Reading a nanobody interface on 2,3-dihydro-2,3-dihydroxybenzoate dehydrogenase

The surface this nanobody covers is made of several loops and adjoining stretches of helix, with hydrophobic side chains scattered among polar and charged ones. It belongs to 2,3-dihydro-2,3-dihydroxybenzoate dehydrogenase from Burkholderiales. Nothing here is measured by experiment: the structures and binding effects are all computed predictions.

Target sequence: MSLSTFEGKSVLVVGGGTRDGIGFATAQMLAEQGARIALADLDGERVRELVADLPGGERHSAHALDVTDEAAIAHVVEAVVQNHGALDGLVVAAGLYSPESFTTTSRATWDRMFAVNATGAFLVSQTVAKHMLERGRGRIVLVASIGARQPQLTAAAYGASKAAVIQLGRYMALELARKNITVNIVCPGSTATSMMGTDPVRHEIAINGNLAQWRLGIPLGRMAQAADQAAAITFLLGETGRHITGQVVTVDGGQSFL

Starting nanobody: QLQLQESGPGLVKPSETLSLTCTVSGGSVSSVGFSWGWIRQPPGKGLEWIGHIYDDGKTKYEPSLENRVTISVDTSKNQFSLKLSSVTAADTAVYYCARIDYASESYHRGQGTLVTVSS

Predicted structure:
Amino acid sequence: MSLSTFEGKSVLVVGGGTRDGIGFATAQMLAEQGARIALADLDGERVRELVADLPGGERHSAHALDVTDEAAIAHVVEAVVQNHGALDGLVVAAGLYSPESFTTTSRATWDRMFAVNATGAFLVSQTVAKHMLERGRGRIVLVASIGARQPQLTAAAYGASKAAVIQLGRYMALELARKNITVNIVCPGSTATSMMGTDPVRHEIAINGNLAQWRLGIPLGRMAQAADQAAAITFLLGETGRHITGQVVTVDGGQSFL
Amino acid sequence: QLQLQESGPGLVKPSETLSLTCTVSGGSVSSVGFSWGWIRQPPGKGLEWIGHIYDDGKTKYEPSLENRVTISVDTSKNQFSLKLSSVTAADTAVYYCARIDYASESYHRGQGTLVTVSS
């Protein structure tokens, strides 16, 4: 069997509007393997620019999307299905982070983390899953974080919202399996941009860790690149992942061992 | 909204002590889980980490600088400071103060202040 081909496959990537981000790196890797990409992000102009840089040119589409807007989600998914003919895969990589100490985390910060990270993932996944159920096939990957399972100071609202994503995906995997739909979760650890790999502050924080803050380092001695996360996501979306569902795959260089 | 503002002399003579203060607003230097640090950028070069101080008062410094650097906190003024002793022309740089967030591996920094070491 082919290990890594997406010829004739259509994949929606939500949260793809950052050039050095996980969403766009995944879109690039899938496009290199023949996929037709629908790239979605809050910043519609940036997404249009990024889509133009994908391999395979004009077969791809760009969509402005606020994952907290149910009507917008419905319109984007309908447009993608009409334009691409079907949806075979979904990647939900959209997320928001705002650091606050637990005792000073505002209600507004808490609600915003959950609205984007958890509710947004639910709404997008629900809308796409309805289409996949009608076709009797699909592949879904939700991007969470090692912070969902390994607590870190200042990240309570973020970590809780990402833990909700993990459980959402596991429940989806159970319910959707009988219709040949897989659902998996990728938990990234520290992930660098290509331009930030030599930033001495990030090097000190991420790779070496800090026991005074109960922060473990990275045993592999380097930060992941966005492509390392994309490789795991692509593996789960392809034929290589056809018997993998309900799993939490951690890509963190040994940072958490969870 | 968190804001960090560097202040101090822009000119320091060789062999003297460079002294900078960072005033924090929209946050507290005592917040659990953050550390407070100093970063510099020499002319034409990349960013260099100097060190930071944790909410419990412990410090961690760049090994090449550690015998010349002191970072301290004044909780009553919501400030933290840098002292770098025995400066030379090599210490000329834009100096930034920053709040470091370990969970996101990022920092929020001030606008920076140029310190020139010159006679």
């Amino acid at each position: 069997m082919s290990l890594s081909t997406f010829e004739g496959k259509s994949v929606l990537v939500v949260g793809g509007g950052t050039r050095d981000g996980i969403g766009f790196a995944t879109a690039q890797m899938l496009a290199e393997q023949g996929a037709r990409i629908a790239l979605a992000d809050l910043d519609g102009e940036r997404v249009r620019e990024l889509v133009a840089d994908l391999p395979g040119g004009e077969r791809h589409s760009a969509h402005a999307l606020d994952v907290t807007d149910e009507a917008a989600i419905a319109h984007v998914v309908e447009a993608v299905v009409q334009n691409h003919g079907a949806l075979d895969g979904l990647v939900v990589a959209a997320g928001l982070y705002s650091p606050e100490s637990f005792t000073t985390t505002s209600r507004a910060t808490w609600d915003r983390m959950f609205a984007v990270n958890a509710t947004g993932a639910f709404l997008v996944s629900q809308t796409v899953a309805k289409h996949m159920l009608e076709r009797g096939r699909g592949r879904i990957v939700l991007v969470a974080s090692i912070g969902a399972r390994q607590p870190q100071l200042t990240a309570a609202a973020y970590g809780a919202s990402k833990a909700a994503v993990i459980q959402l995906g596991r429940y989806m995997a159970l319910e959707l399996a009988r219709k040949n739909i897989t659902v998996n979760i990728v938990c990234p650890g520290s992930t660098a941009t290509s331009m930030m790999g030599t930033d001495p502050v990030r090097h000190e924080i991420a790779i070496n860790g800090n026991l005074a803050q109960w922060r473990l380092g990275i045993p592999l001695g380097r930060m992941a690149q966005a492509a390392d996360q994309a490789a795991a996501i692509t593996f789960l979306l392809g034929e290589t992942g056809r018997h993998i569902t309900g799993q939490v795959v951690t890509v963190d260089g040994g940072q958490s061992f969870l | 909204q968190l804001q960090l503002q560097e202040s101090g002399p822009g000119l320091v003579k060789p062999s003297e002590t460079l002294s900078l203060t960072c005033t924090v607003s929209g946050g507290s230097v005592s917040s659990v889980g953050f550390s407070w640090g100093w970063i510099r950028q020499p002319p034409g070069k990349g960013l260099e980490w100097i060190g930071h101080i944790y909410d419990d008062g412990k410090t961690k410094y760049e090994p090449s600088l550690e015998n010349r650097v002191t970072i301290s906190v004044d909780t009553s003024k919501n400030q933290f400071s840098l002292k770098l002793s025995s400066v030379t022309a090599a210490d000329t740089a834009v100096y930034y103060c920053a709040r470091i967030d370990y969970a996101s591996e990022s920092y929020h920094r001030g606008q920076g202040t140029l310190v020139t070491v010159s006679s």

Residues are numbered sequentially along each chain, not by an antibody scheme. Each mutant is made from and compared with the template, the best design so far.

The first mutant carries Ser104Phe in CDR3, the nanobody's third binding loop. The starting design cannot be placed reliably on the target, so the serine has no assignable partners. Predicted binding is stronger, and this mutant becomes the template. Phe104 lies against target Tyr97 and Tyr158, whose rings probably offer it a hydrophobic surface that a small, polar serine cannot use.

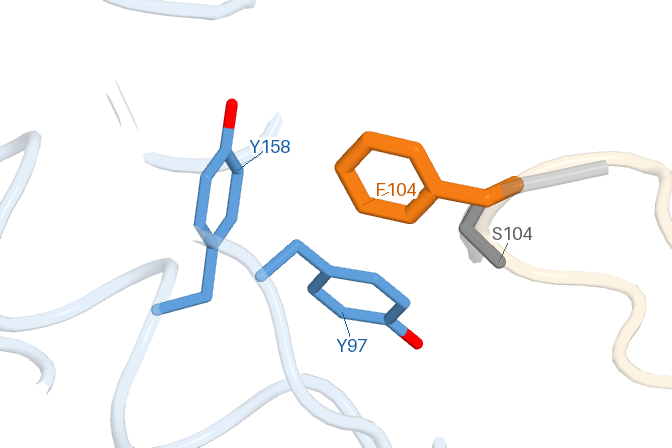
Ser104Phe, with the old side chain in gray, the new one in orange, and target Tyr97 and Tyr158 in blue. Only one of the repeated predictions is pictured each time, with dashes for its possible hydrogen bonds; some don't hold up in repeat predictions, and the text doesn't count them.

Tyr102Trp enlarges a CDR3 ring that rests on target Ile205, Asn210, Gln213 and Arg215, with a backbone hydrogen bond to Arg215. The prediction is essentially unchanged, and the template stays. Tryptophan keeps these contacts except the packing against Arg215, so its extra bulk seems to add nothing.

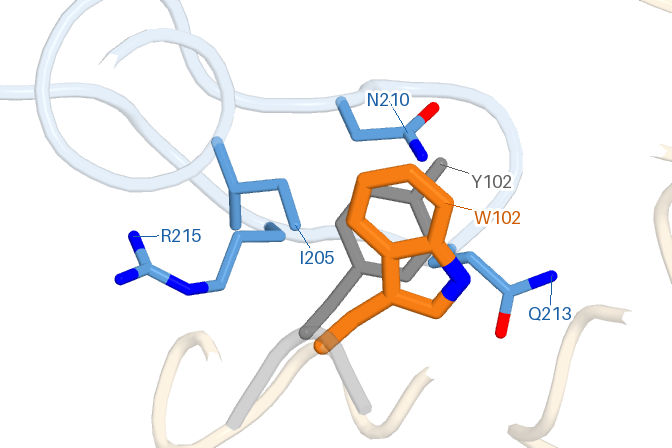
Tyr102Trp beside target Ile205, Asn210, Gln213 and Arg215.

Ala103Ser adds a hydroxyl to a CDR3 residue that only grazes target Gln152 through Ala155 and Arg215. The mutant comes out level and is set aside. Serine hydrogen-bonds to target Thr154 and the Leu153 backbone, while binder Tyr102 leaves target Gln213. The new bonds may only repay the cost of taking polar groups out of water.

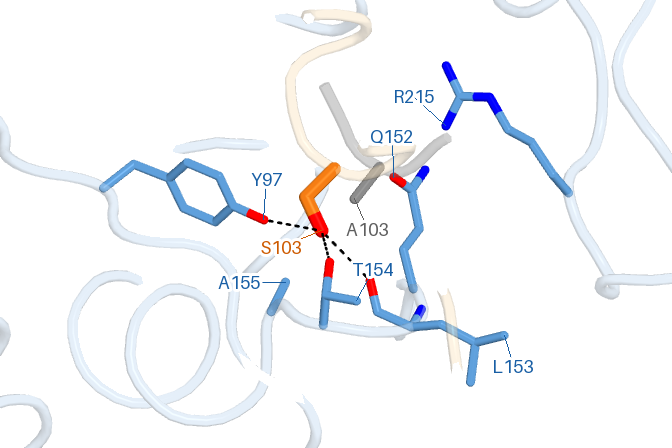
Ala103Ser with target Gln152, Leu153, Thr154, Ala155 and Arg215.

In CDR1, Val32Thr alters a residue whose backbone hydrogen-bonds to target Ser101. Predicted binding holds steady, and valine is retained. Threonine makes the same bond, as expected for a similarly shaped residue interacting through its main chain.

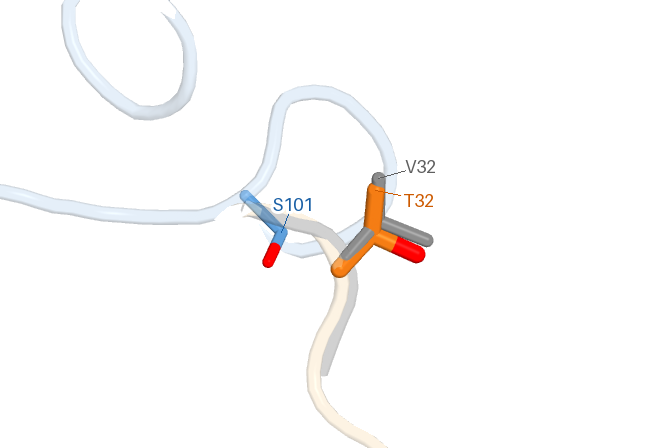
Val32Thr next to target Ser101.

The next mutant combines Phe34Met in CDR1 with Tyr102His and Glu105Met in CDR3. Phe34 touches target Pro99 and Thr154, and Tyr102 sits as before. Glu105 lies along target Ile205, Ala206 and Arg215, forming a salt bridge with that arginine and a hydrogen bond with Ser190. The result is neither a better nor a poorer predicted binder, so the template stands. Met34 adds target Glu100, while His102 keeps only Gln213 and the backbone bond. Met105 loses the glutamate's polar contacts but touches target Ile205 and Arg202, bonding to the latter through its backbone. Gains and losses may cancel.

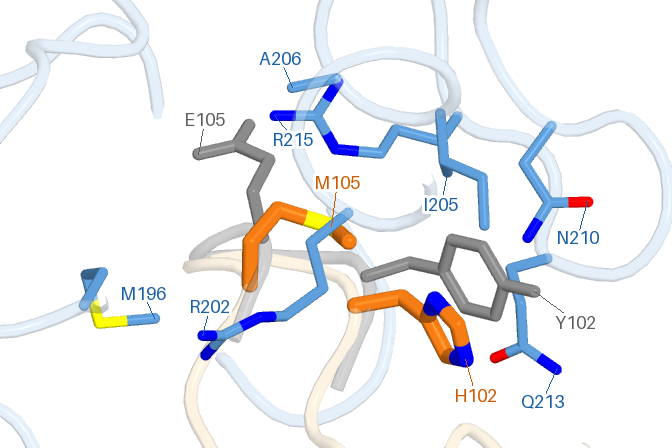
Glu105Met and Tyr102His among target Arg202, Ile205, Gln213 and Arg215.

Tyr107Ser removes a CDR3 ring that leans on target Asp199 and Val201 and hydrogen-bonds to the aspartate. It makes no clear difference to the prediction and is not kept. Serine still bonds to Asp199, and nearby contacts reshuffle, suggesting that the polar link matters more than the ring.

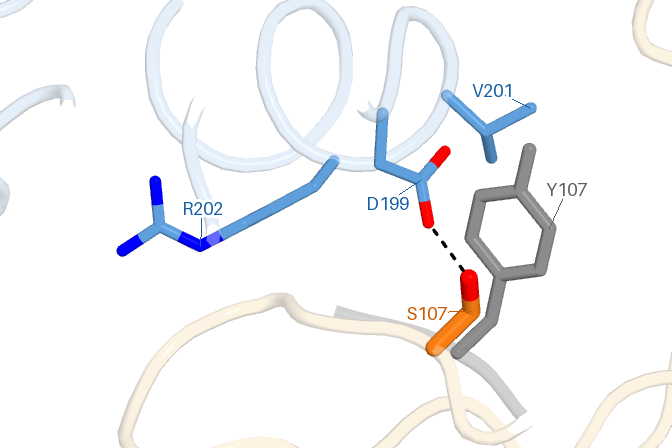
Tyr107Ser with target Asp199, Val201 and Arg202.

Tyr102Leu, Ala103His and Glu105Gln together change the ring on target Ile205, the alanine near target Gln152 and the acid paired with target Arg215. This mutant comes out behind in the prediction and is dropped. Its position on the target is too uncertain to assign contacts. Crowding or lost charge could contribute, but no single replacement can be blamed.

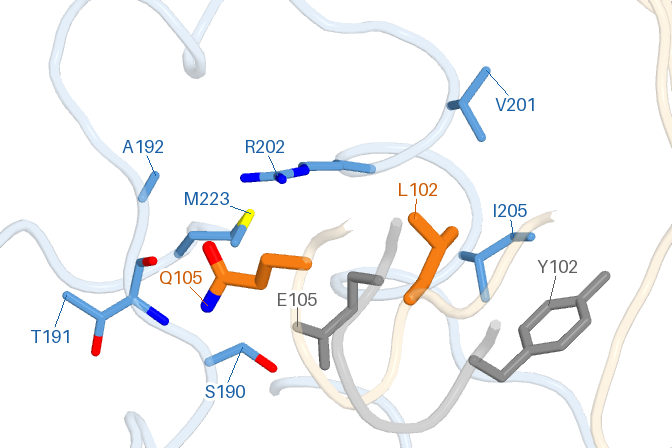
Glu105Gln and Tyr102Leu, shown with target Ser190, Val201, Arg202 and Ile205.

Ser31Thr, His52Asp and Glu105Asp alter one residue in each binding loop. Ser31 brushes target Ser101, His52 has no consistent partner, and Glu105 links target Ser190 and Arg215. Predicted binding is much stronger, and all three enter the template. Thr31 still only brushes Ser101, and Asp52 just reaches target Asn210. Asp105 preserves the hydrogen bond and salt bridge with a shorter side chain. Elsewhere, binder Lys60 and Tyr102 engage target Gly209, while binder Asp55 and Tyr102 release target Gln213. A less flexible acid may make the same bonds at lower cost, though the gain can only be credited to the whole set.

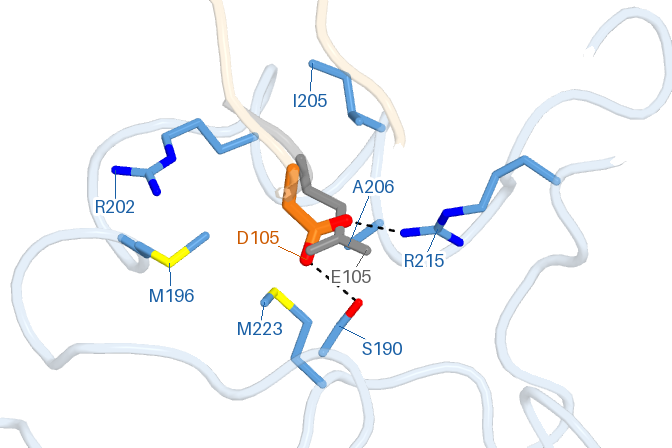
Glu105Asp amid target Ser190, Arg202, Ile205, Ala206 and Arg215.

Tyr54Thr shrinks a CDR2 residue that covers target Asn210, Ala212 and Gln213 and hydrogen-bonds to the asparagine. The replacement is predicted to stabilize the complex and is carried forward. Thr54 touches only Gln213, but binder Ser35 and the Phe34 backbone now hydrogen-bond to that glutamine, and binder Asp52 bonds to Asn210. Removing the ring plausibly lets these neighbors settle closer.

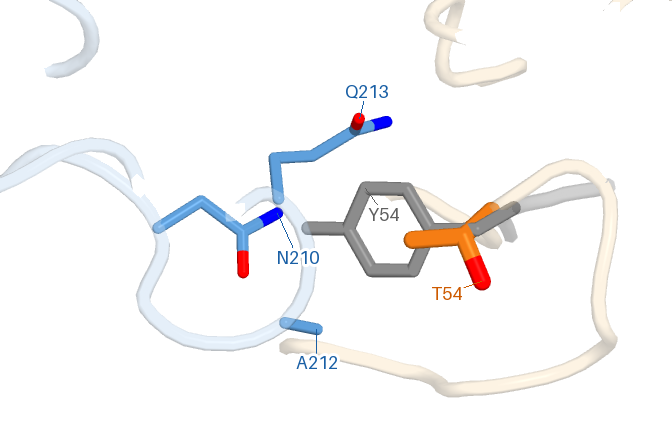
Tyr54Thr facing target Asn210, Ala212 and Gln213.

Gly33Leu, Tyr102Met and Tyr107Asn come next. In this template, the Gly33 backbone in CDR1 bonds to target Gln213, Tyr102 contacts target Ile205, Gly209, Asn210 and Arg215, and Tyr107 meets target Asp199, Val201 and Arg202. The mutant is a far poorer predicted binder and is discarded. No dependable binding geometry emerges. Leucine may not fit where glycine does, but its effect cannot be separated from the others.

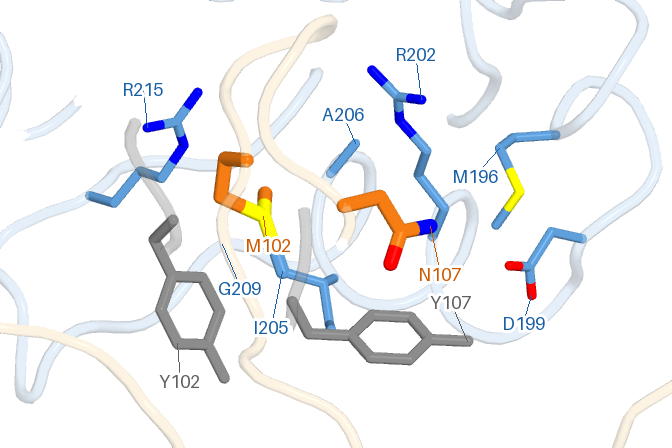
Tyr102Met and Tyr107Asn with target Asp199, Arg202, Ile205, Gly209 and Arg215.

Asp101Gly deletes a CDR3 side chain that touches target Pro99 and hydrogen-bonds to Thr154. Predicted binding is much weaker, so aspartate stays. Glycine only skims target Ile205. Some contacts appear elsewhere, including a salt bridge from binder Arg109 to target Asp199, but binder Gly33 and Asp52 lose their hydrogen bonds and framework Trp49 leaves target Glu204. The likely cost is a lost anchor combined with a floppier loop.

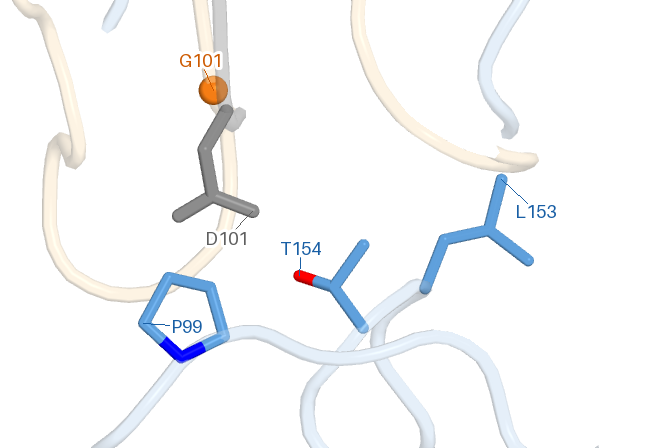
Asp101Gly near target Pro99, Leu153 and Thr154.

Tyr102Trp returns on the current template, where the tyrosine touches target Gly209 and no longer Gln213. This time it comes out behind in the prediction and is not adopted. Tryptophan keeps the tyrosine's partners and adds Gln213, but binder Gly33 loses its bond to that glutamine, and binder Asp52 and Lys60 lose contacts with target Asn210. The larger ring apparently disturbs a network that the earlier template had not fully formed.

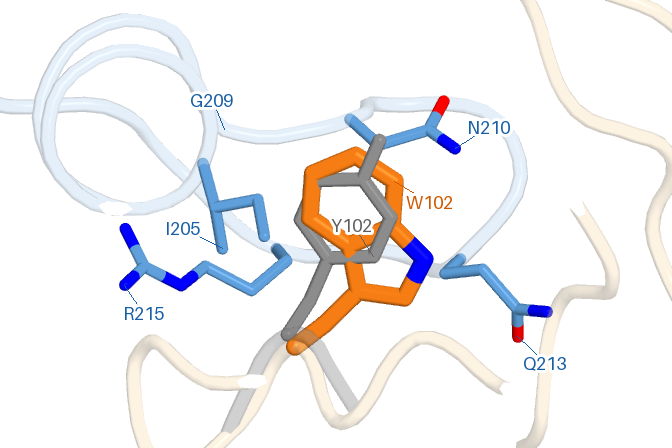
Tyr102Trp against target Ile205, Gly209, Asn210, Gln213 and Arg215.

Ala103Lys puts a long, charged side chain where alanine now nestles against target Gln152. It is predicted to destabilize the complex severely, and alanine remains. Lysine finds no lasting partner, and the hydrogen bonds from binder Gly33 and Asp52 disappear. Since serine is tolerated on an earlier template, size or charge is a likelier problem than polarity alone.

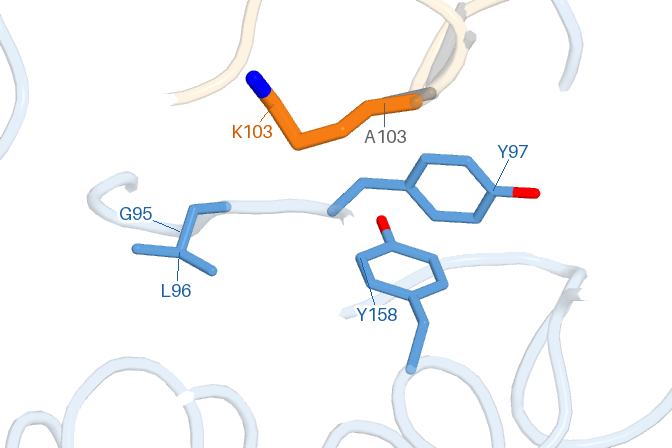
Ala103Lys, with the old binder laid onto the new pose, alongside target Gly95, Leu96, Tyr97 and Tyr158.

Tyr107Trp changes the residue that hydrogen-bonds to target Asp199 and also touches Val201 and Arg202. Predicted binding is weaker, leaving the template as it is. Tryptophan contacts only Val201. Serine at this position keeps the Asp199 bond without a penalty, so losing that bond is a reasonable explanation.

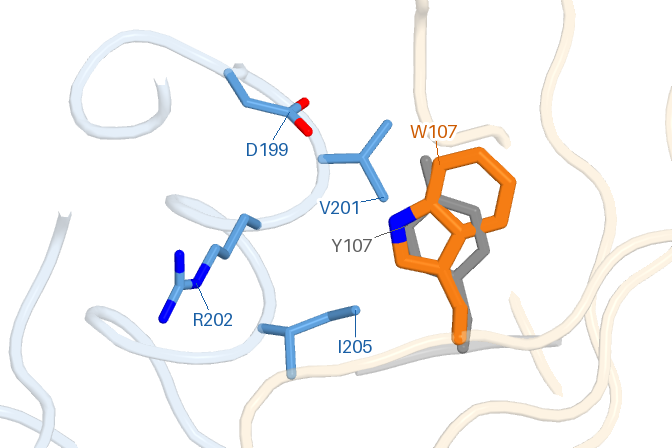
Tyr107Trp beside target Asp199, Val201, Arg202 and Ile205.

Another mutant joins Gly33Phe, Arg99Gln and Tyr102Asp. Gly33 bonds to target Gln213, Arg99 in CDR3 has no regular target partner, and Tyr102 spans the patch around target Ile205 and Arg215. The combination falls far behind in the prediction and is rejected. It cannot be positioned with confidence, so contacts offer no explanation, though added bulk at the glycine or a charge in place of the ring could each interfere.

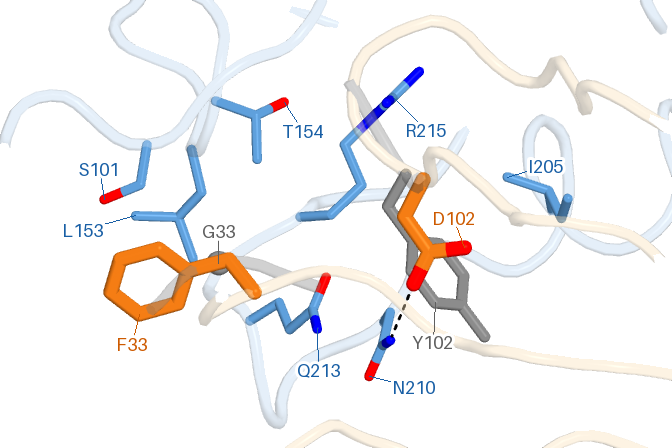
Tyr102Asp and Gly33Phe with target Ser101, Ile205, Asn210, Gln213 and Arg215.

The best design overall carries Ser31Thr, His52Asp, Tyr54Thr, Ser104Phe and Glu105Asp. It is a far better predicted binder than the start, with a confidently modelled interface.

Final nanobody: QLQLQESGPGLVKPSETLSLTCTVSGGSVSTVGFSWGWIRQPPGKGLEWIGDITDDGKTKYEPSLENRVTISVDTSKNQFSLKLSSVTAADTAVYYCARIDYAFDSYHRGQGTLVTVSS

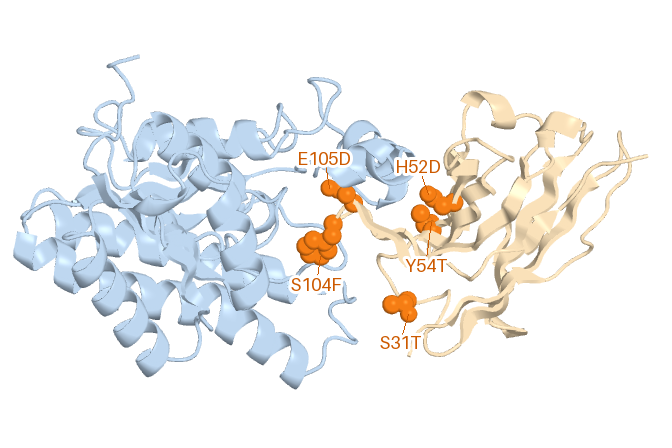
The whole final complex, with the target in pale blue, the binder in pale orange, and side chains that differ from the start as orange spheres.

The predictions favor a binder whose CDR3 carries much of the interface. They favor an aromatic ring at binder position 104 against target Tyr97 and Tyr158, aspartate at 101 to bond with target Thr154, and a small residue at 103. Tyrosine suits 102, over target Ile205 and Arg215, and 107 appears to need a side chain able to bond with target Asp199. Aspartate at 105 pairs with target Ser190 and Arg215, although its benefit is never isolated and methionine is tolerated in one combination.

Around this core, the predictions favor compact residues: threonine at binder position 54 and, less certainly, glycine at 33 and aspartate at 52, which together accommodate a network of hydrogen bonds to target Asn210 and Gln213. They disfavor glycine at 101, lysine at 103, tryptophan at 107 and, once that network is in place, tryptophan at 102.